This site on phloem protein 2 from Cyperoideae posed a mixed chemical problem. Aromatic and aliphatic side chains lay between an acidic helical stretch and an asparagine-rich loop, so a binder had to cover greasy surface while accommodating the polar groups around it.

Target sequence: MWKLWCCGAILPLVRGKKKSFQLNARAFSIIHSNNEKYWTWVRQSNSSFTEVAELLQVWWLEVHARINFENLSTETEYAVYLIFKTTPSSYGLDTIQEASVSVGSLSRKKFVCSKPSDETSLFTQIGLPVNRPDGWMELELGQFNCDHGTSDQEVVVGFKETNDNNEKSGLIIAGIELRPIQTV

Starting minibinder: QRKFSLDDIAIAAELLSNNRNGELSEEDKEELREKVKDPEAQKELLEILEEILKRRRKKRKQRRKAQ

Modelled complex:
């Protein structure tokens, strides 16, 4: 049984809550991630995110993650969060970025910003990051339903900003976390 | 506070990216007017974009003086 050996965790929940799921950045499809000019991989000690991707510089930021429904609870709505940090010297991240969540032909998009500034604060409908107790940031990328009888399906999660006028640096991606949306 | 549509935000992001350190051209403003159908949203969005670009110009001027 392989439970995303190097990149995922099943979190036991008190009171029989449905499981949360984490996917490490190593399991992502990251454009240019195999080129050390653009990305570097960094080991983390004392973290569930054992290896993280640091953006050195790109114009084309595009990240996708795929999660098979077989690992998820059925009849469950999930919220998807990008888990990340920014370095003190980061730049180009205070722009409007695109997040997406797709299941089959159904795709939902929203706009987010990984490093809010006085510019992005002028828009009330851009998703903004929240601090986590573990010292990382999280940014909701979207929501989806894991319906009964869909164990062969997958969710595709996207995060991108591909404007060739905007060079970007200093994003550190740890992974994504899928959390059940509380119903009762 | 006004809620903008996703299409409105998309055009705003494009215009800000294409005009990182400048001003909106009259062509940019006309594109905004054509694509943002609600006149009140159109006016507010234009004001936000002009303010953002003004702040960028001010920051650039301050950096030049500090050097």
């Amino acid at each position: 049984m392989w439970k995303l050996w190097c990149c995922g965790a099943i979190l036991p929940l008190v009171r029989g809550k449905k499981k949360s799921f984490q996917l490490n950045a190593r399991a992502f499809s990251i454009i240019h991630s195999n080129n050390e000019k653009y990305w570097t991989w960094v080991r983390q000690s004392n973290s569930s995110f054992t290896e993280v991707a640091e953006l050195l510089q790109v114009w084309w930021l595009e990240v996708h993650a795929r999660i098979n429904f077989e690992n998820l609870s059925t009849e469950t709505e999930y919220a998807v969060y990008l888990i990340f940090k920014t370095t003190p010297s980061s730049y180009g991240l205070d722009t409007i970025q695109e997040a997406s969540v797709s299941v089959g032909s159904l795709s939902r998009k929203k706009f987010v910003c990984s490093k809010p500034s006085d510019e992005t604060s002028l828009f009330t409908q851009i998703g903004l990051p929240v601090n986590r107790p573990d010292g990382w940031m999280e940014l909701e990328l979207g929501q989806f339903n894991c319906d009964h009888g869909t164990s062969d399906q997958e969710v595709v999660v996207g995060f991108k900003e591909t404007n060739d006028n905007n060079e970007k640096s200093g994003l550190i991606i740890a992974g994504i976390e899928l959390r059940p949306i509380q119903t009762v | 506070q006004r809620k903008f549509s996703l299409d409105d935000i998309a055009i705003a992001a494009e215009l800000l990216s294409n005009n990182r350190n400048g001003e909106l051209s009259e062509e940019d403003k006309e594109e905004l007017r054509e694509k943002v159908k609600d006149p009140e949203a159109q006016k507010e969005l234009l004001e936000i974009l002009e303010e953002i670009l003004k702040r960028r110009r001010k920051k650039r001027k301050q950096r030049r003086k500090a050097q």

All structures and binding outcomes here were computed, and none were measured. The binder had 67 residues, so every higher residue number belongs to the target. Each variant was compared with the parent sequence, meaning the best design at that point.

## Variant 1: Q1R, K3L, I48M

Swapping in Q1R, K3L and I48M left a far weaker predicted binder. In the parent sequence, Gln1 and Lys3 of the N-terminal loop lay by target Thr124 and Gln125, while Ile48 in helix 3 rested on Leu122 and Phe123. The variant could not be placed reliably, leaving the cause unresolved.

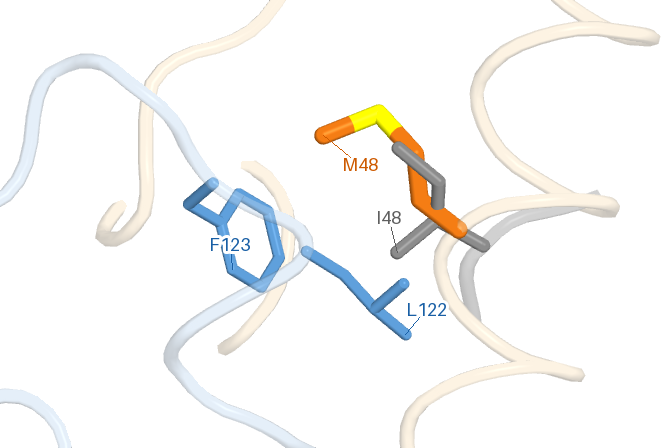
I48M overlaid on the parent pose, with the old side chain gray, the new one orange and target Leu122 and Phe123 blue. Dashes in these pictures mark polar contacts in a single prediction; some don't hold up in repeat predictions, and the text doesn't count them.

## Variant 2: F4L, R55L

With F4L and R55L introduced, the predicted verdict was essentially no change, and neither was kept. Loop residue 4 lost its backbone hydrogen bond to target Gln125. In helix 3, Leu55 lay against Asp118 in place of arginine's salt bridge and hydrogen bond. New packing, including binder Glu51 on Leu122, may have offset the losses.

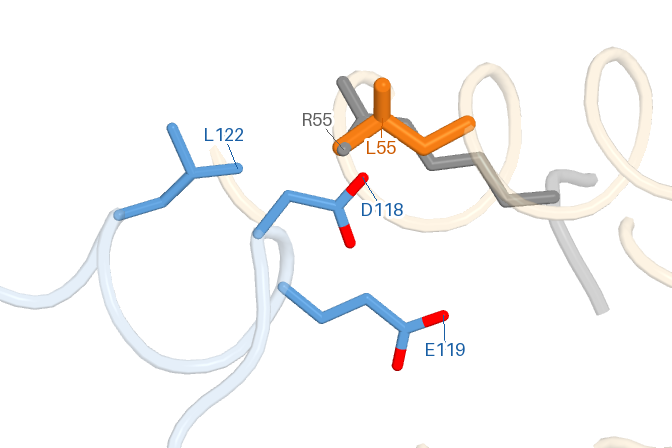
R55L beside target Asp118, Glu119 and Leu122.

## Variant 3: A12I, A13N, S17R

The computed outcome for A12I, A13N and S17R, all in helix 1, was a loss. Ile12 only grazed target Phe123, where alanine had packed, and Arg17 gave up serine's hydrogen bond to Asn163. Asn13 reached Phe111 as well as Ile96, but this helix face may have been too crowded for larger residues.

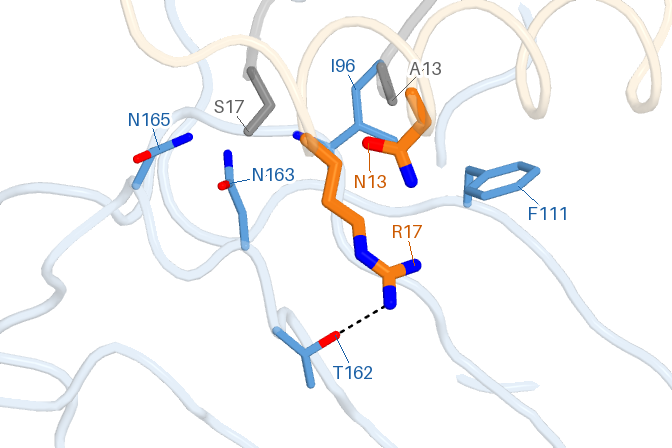
S17R and A13N with target Ile96, Phe111, Thr162, Asn163 and Asn165.

## Variant 4: A10I, L49Q, R56S

The short version for A10I, L49Q and R56S: much worse predicted binding. Ala10 had sat against target Phe111, Leu49 had skimmed Phe123, and Arg56 had paired with Glu119. No dependable pose emerged, so crowding in helix 1 and lost charge pairing in helix 3 remained only possibilities.

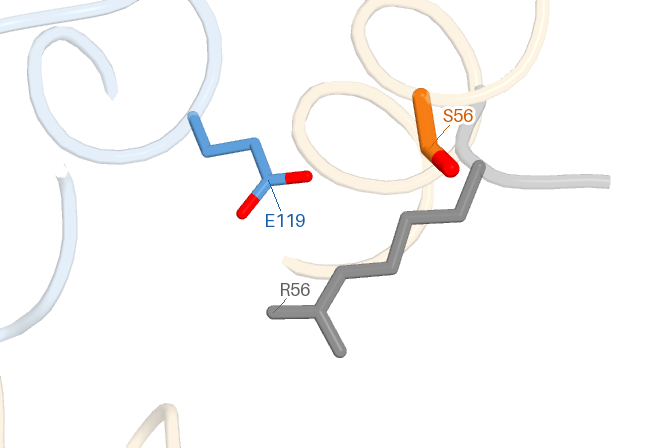
R56S overlaid on the parent pose beside target Glu119.

## Variant 5: A13D, I52L

The A13D, I52L variant looked, in prediction, like a far worse binder than the parent sequence, and found no settled placement. Ala13 had faced target Ile96, a greasy neighbour poorly suited to a carboxylate. Ile52 in helix 3 had spanned Glu119, Leu122 and Phe123, so its altered branching could also have mattered.

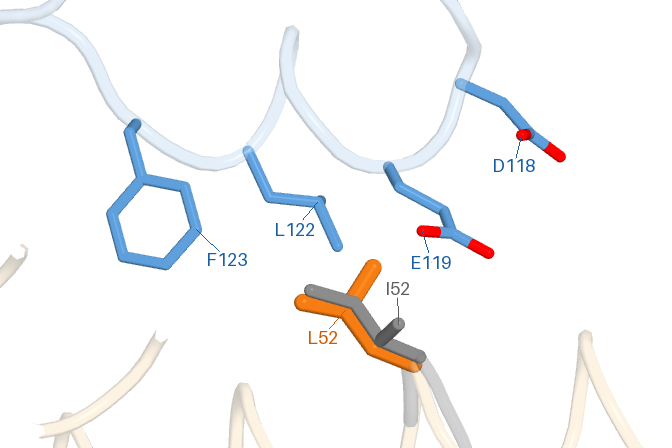
I52L overlaid on the parent pose near target Asp118, Glu119, Leu122 and Phe123.

## Variant 6: K3E, K54G

Swapping in K3E and K54G gave a stronger predicted binder, which became the parent sequence. Glu3 lay against target Gln125 as lysine had, and position 54 in helix 3 made no lasting target contact either way, so local contacts did not explain the gain. Elsewhere, binder Gln1 gained a hydrogen bond to the Leu122 backbone, and Asn18 replaced Ser17 in hydrogen bonding to Asn163.

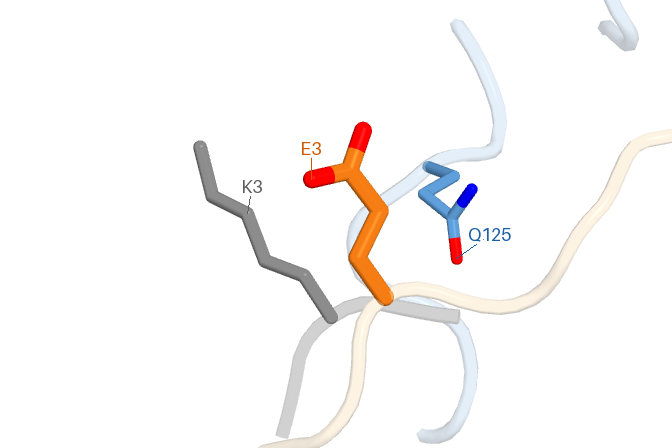
K3E beside target Gln125.

## Variant 7: A13P, E14M

Once A13P and E14M were introduced, the predicted verdict was severe impairment, with no trustworthy pose. Ala13 had nestled against target Ile96, whereas Glu14 only brushed Asn163. Proline lacks the amide hydrogen a helix uses and may have distorted helix 1, although its effect was not isolated.

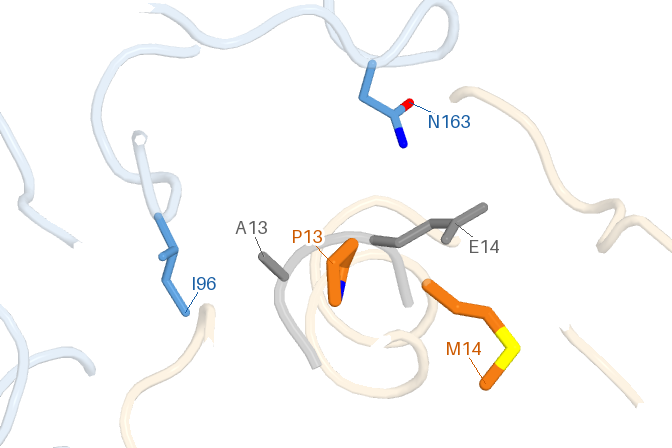
E14M and A13P overlaid on the parent pose near target Ile96 and Asn163.

## Variant 8: R20V, R55V, K59R

Against the parent sequence, the modelled outcome for R20V, R55V and K59R was a large loss. Loop residue Arg20 had formed a salt bridge with target Asp94, while Arg55 and Lys59 paired with Asp118. The variant's placement was uncertain, but removing positive charge from both regions plausibly contributed.

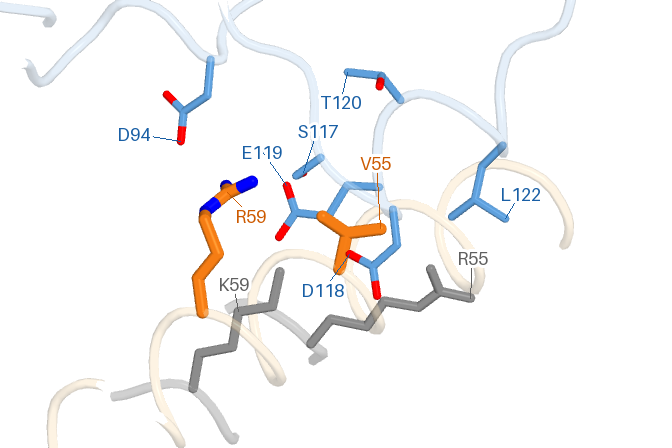
R55V and K59R overlaid on the parent pose near target Asp94, Asp118, Glu119 and Leu122.

## Variant 9: L6Y, E14F

For L6Y and E14F, the short version was much poorer expected binding. Leu6 had leaned on target Phe111, and Glu14 had scarcely reached Asn163. The aromatic rings added bulk to helix 1, but without a reliable pose neither could be singled out.

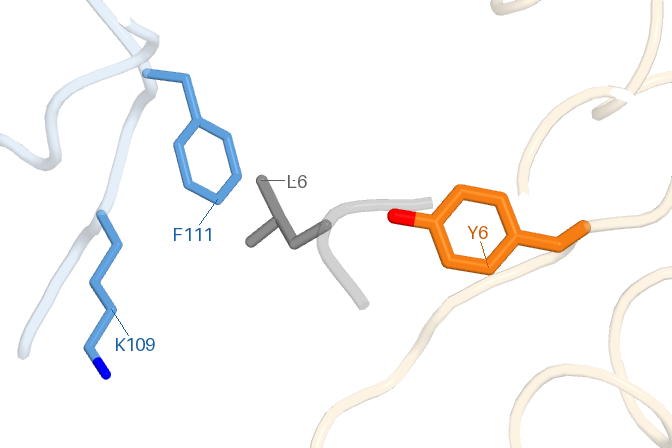
L6Y overlaid on the parent pose by target Lys109 and Phe111.

## Variant 10: A13L, R56H

The A13L, R56H variant looked like a far weaker binder in the modelling, which yielded no convincing complex. Leucine may have overfilled the space where Ala13 met target Ile96. Histidine, shorter than arginine and mostly neutral, was also unlikely to preserve Arg56's salt bridge to Glu119.

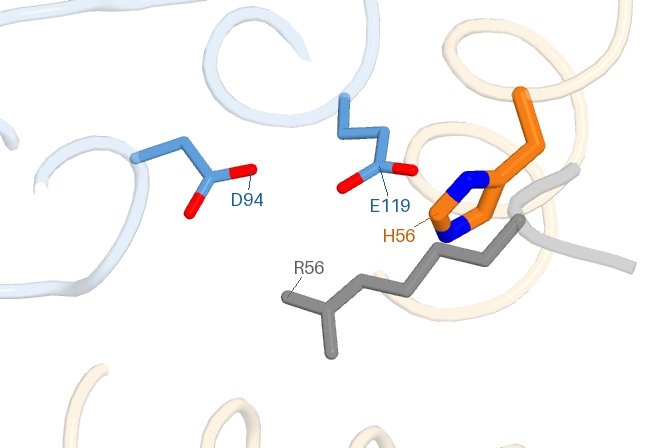
R56H overlaid on the parent pose near target Asp94 and Glu119.

## Variant 11: R2F, I48L

Putting in R2F and I48L left predicted binding far weaker and the pose undetermined. Arg2 had only skirted target Gln125, while Ile48 fitted against Leu122 and Phe123. Together with variant 1, this suggested that isoleucine's shape mattered beyond its hydrophobicity, though both variants carried other mutations.

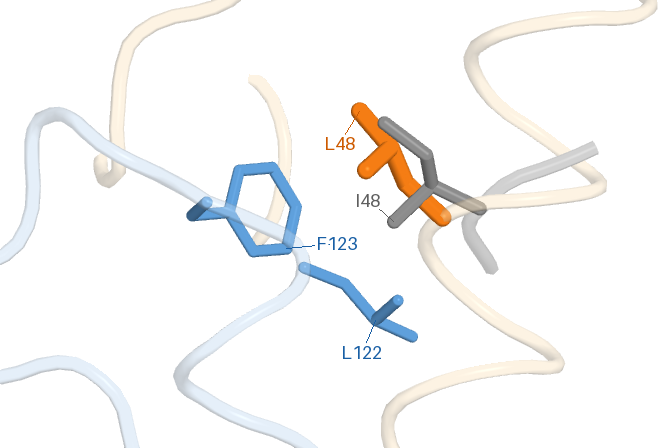
I48L overlaid on the parent pose against target Leu122 and Phe123.

## Variant 12: I9F, R20E

With I9F and R20E, the computed verdict was impairment. In helix 1, Phe9 kept target Phe111 and Gln125 but traded Ile96 for Phe123 and Ile126. Glu20 lost arginine's salt bridge to Asp94, the pose shifted, and binder Gln1 and Glu3 lost contacts. Either the larger ring or the charge reversal could have been responsible.

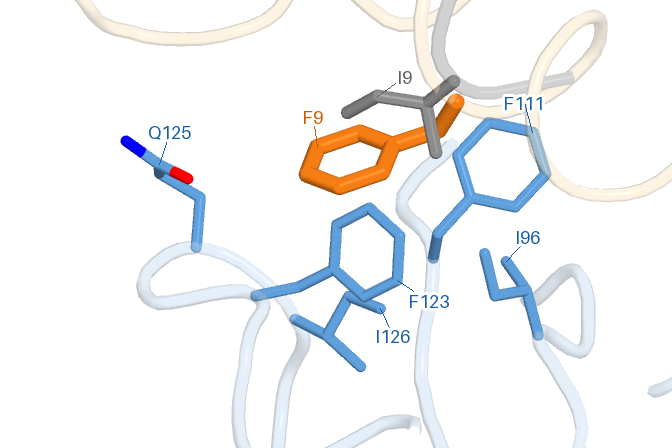
I9F among target Ile96, Phe111, Phe123, Gln125 and Ile126.

## Variant 13: R2N, L45K, I52L

The predicted outcome for R2N, L45K and I52L was a loss. In helix 3, Lys45 abandoned leucine's contact with target Phe123, and Leu52 kept Glu119 and Phe123 but let go of Leu122. Asn2 made no lasting contact, and its neighbours loosened too. New salt bridges from binder Arg56 and Lys59 to Asp94 apparently did not compensate.

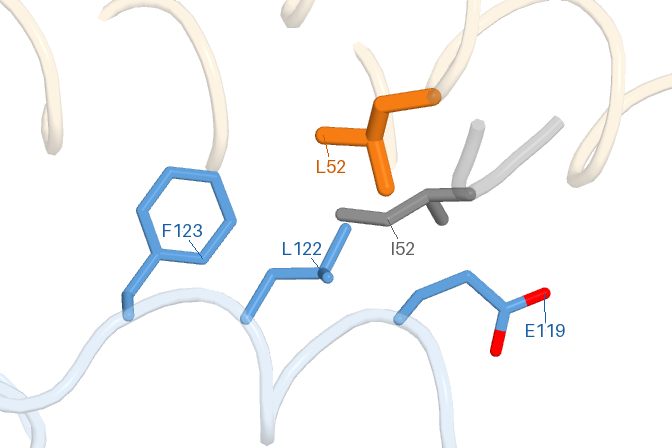
I52L with target Glu119, Leu122 and Phe123.

## Variant 14: S17T, R55M, K59R

The short version for S17T, R55M and K59R: much better predicted binding, and a new parent sequence. Thr17, with its extra methyl group, extended serine's packing from target Asn163 to Thr95 and Asn166. Met55 surrendered arginine's polar bonds to Asp118 and lay along Asp118, Glu119 and Leu122, while Arg59 paired with Glu119 where lysine had chosen Asp118.

Broader packing may have outweighed the losses, which included binder Ile9's contact with Ile96 and Ile48's with Leu122. No mutation could take sole credit, and K59R had also appeared in the poorly faring variant 8.

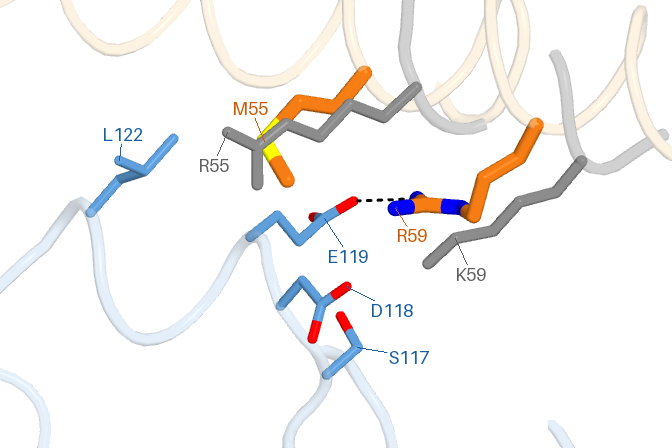
R55M and K59R beside target Ser117, Asp118, Glu119 and Leu122.

## Variant 15: Q1Y, L6Y

The Q1Y, L6Y variant looked like a worse predicted binder than the parent sequence. Tyr1 lost glutamine's hydrogen bonds to target Leu122 and Thr124. Tyr6 retained Lys109 and Phe111, reached Lys110 and hydrogen bonded to Glu98, but that wider reach may not have repaid the release of the N-terminus.

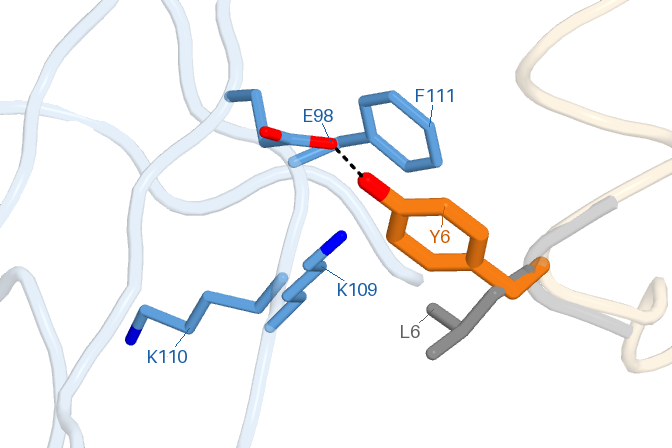
L6Y with target Glu98, Lys109, Lys110 and Phe111.

## Variant 16: L16K, R20K, R59K

Swapping in L16K, R20K and R59K made expected binding far weaker, with no credible pose. Leu16 in helix 1 had lightly touched target Ile96, while Arg20 and Arg59 paired with Asp94 and Glu119. Lysine may have lacked arginine's reach and hydrogen-bonding geometry, or added an unwelcome charge near Ile96.

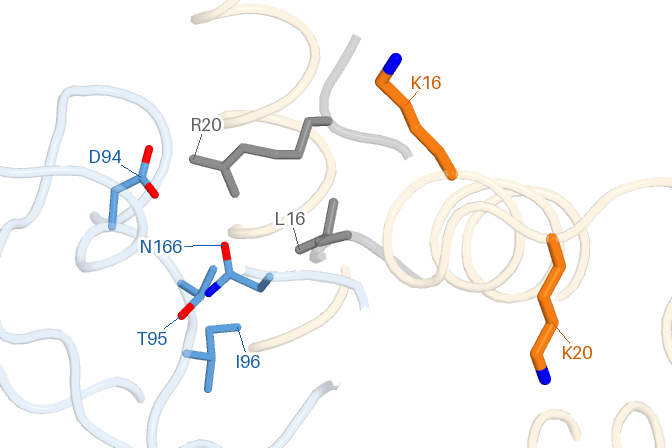
R20K and L16K overlaid on the parent pose near target Asp94, Thr95, Ile96 and Asn166.

## The resulting design

Variant 14 was the best overall, with far better predicted binding than the start. It carried K3E, S17T, K54G, R55M and K59R, and its interface was confidently modelled.

Final sequence: QREFSLDDIAIAAELLTNNRNGELSEEDKEELREKVKDPEAQKELLEILEEILGMRRKRRKQRRKAQ

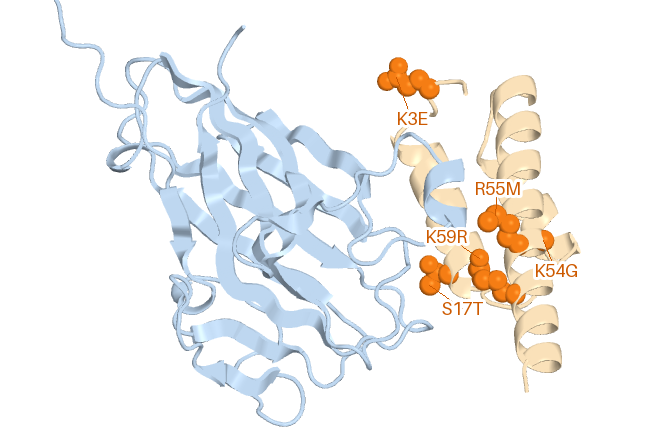
The final complex, with the target pale blue, the binder pale orange and side chains differing from the start as orange spheres.

## What the predictions favored

The predictions favored a compact hydrophobic centre: binder Leu6 and Ile9 on target Phe111, Ala13 on Ile96, Ala12 and Leu45 on Phe123, and Ile52 on Leu122. Along the acidic helix, they favored flexible, nonpolar Met55 alongside Arg56 and Arg59, both paired with Glu119, while Arg20 met Asp94. At the polar edges, Thr17 and Asn18 engaged the asparagine-rich loop, and Gln1 and the Phe4 backbone hydrogen bonded to the stretch from Leu122 to Gln125.

They disfavored variants that replaced Ala13, Arg20, Ile48, Ile52 or Arg56, put aromatic rings at binder positions 1, 6 or 9, or placed lysine at 16 or 45. Because mutations always came in groups, each positional preference remained an inference.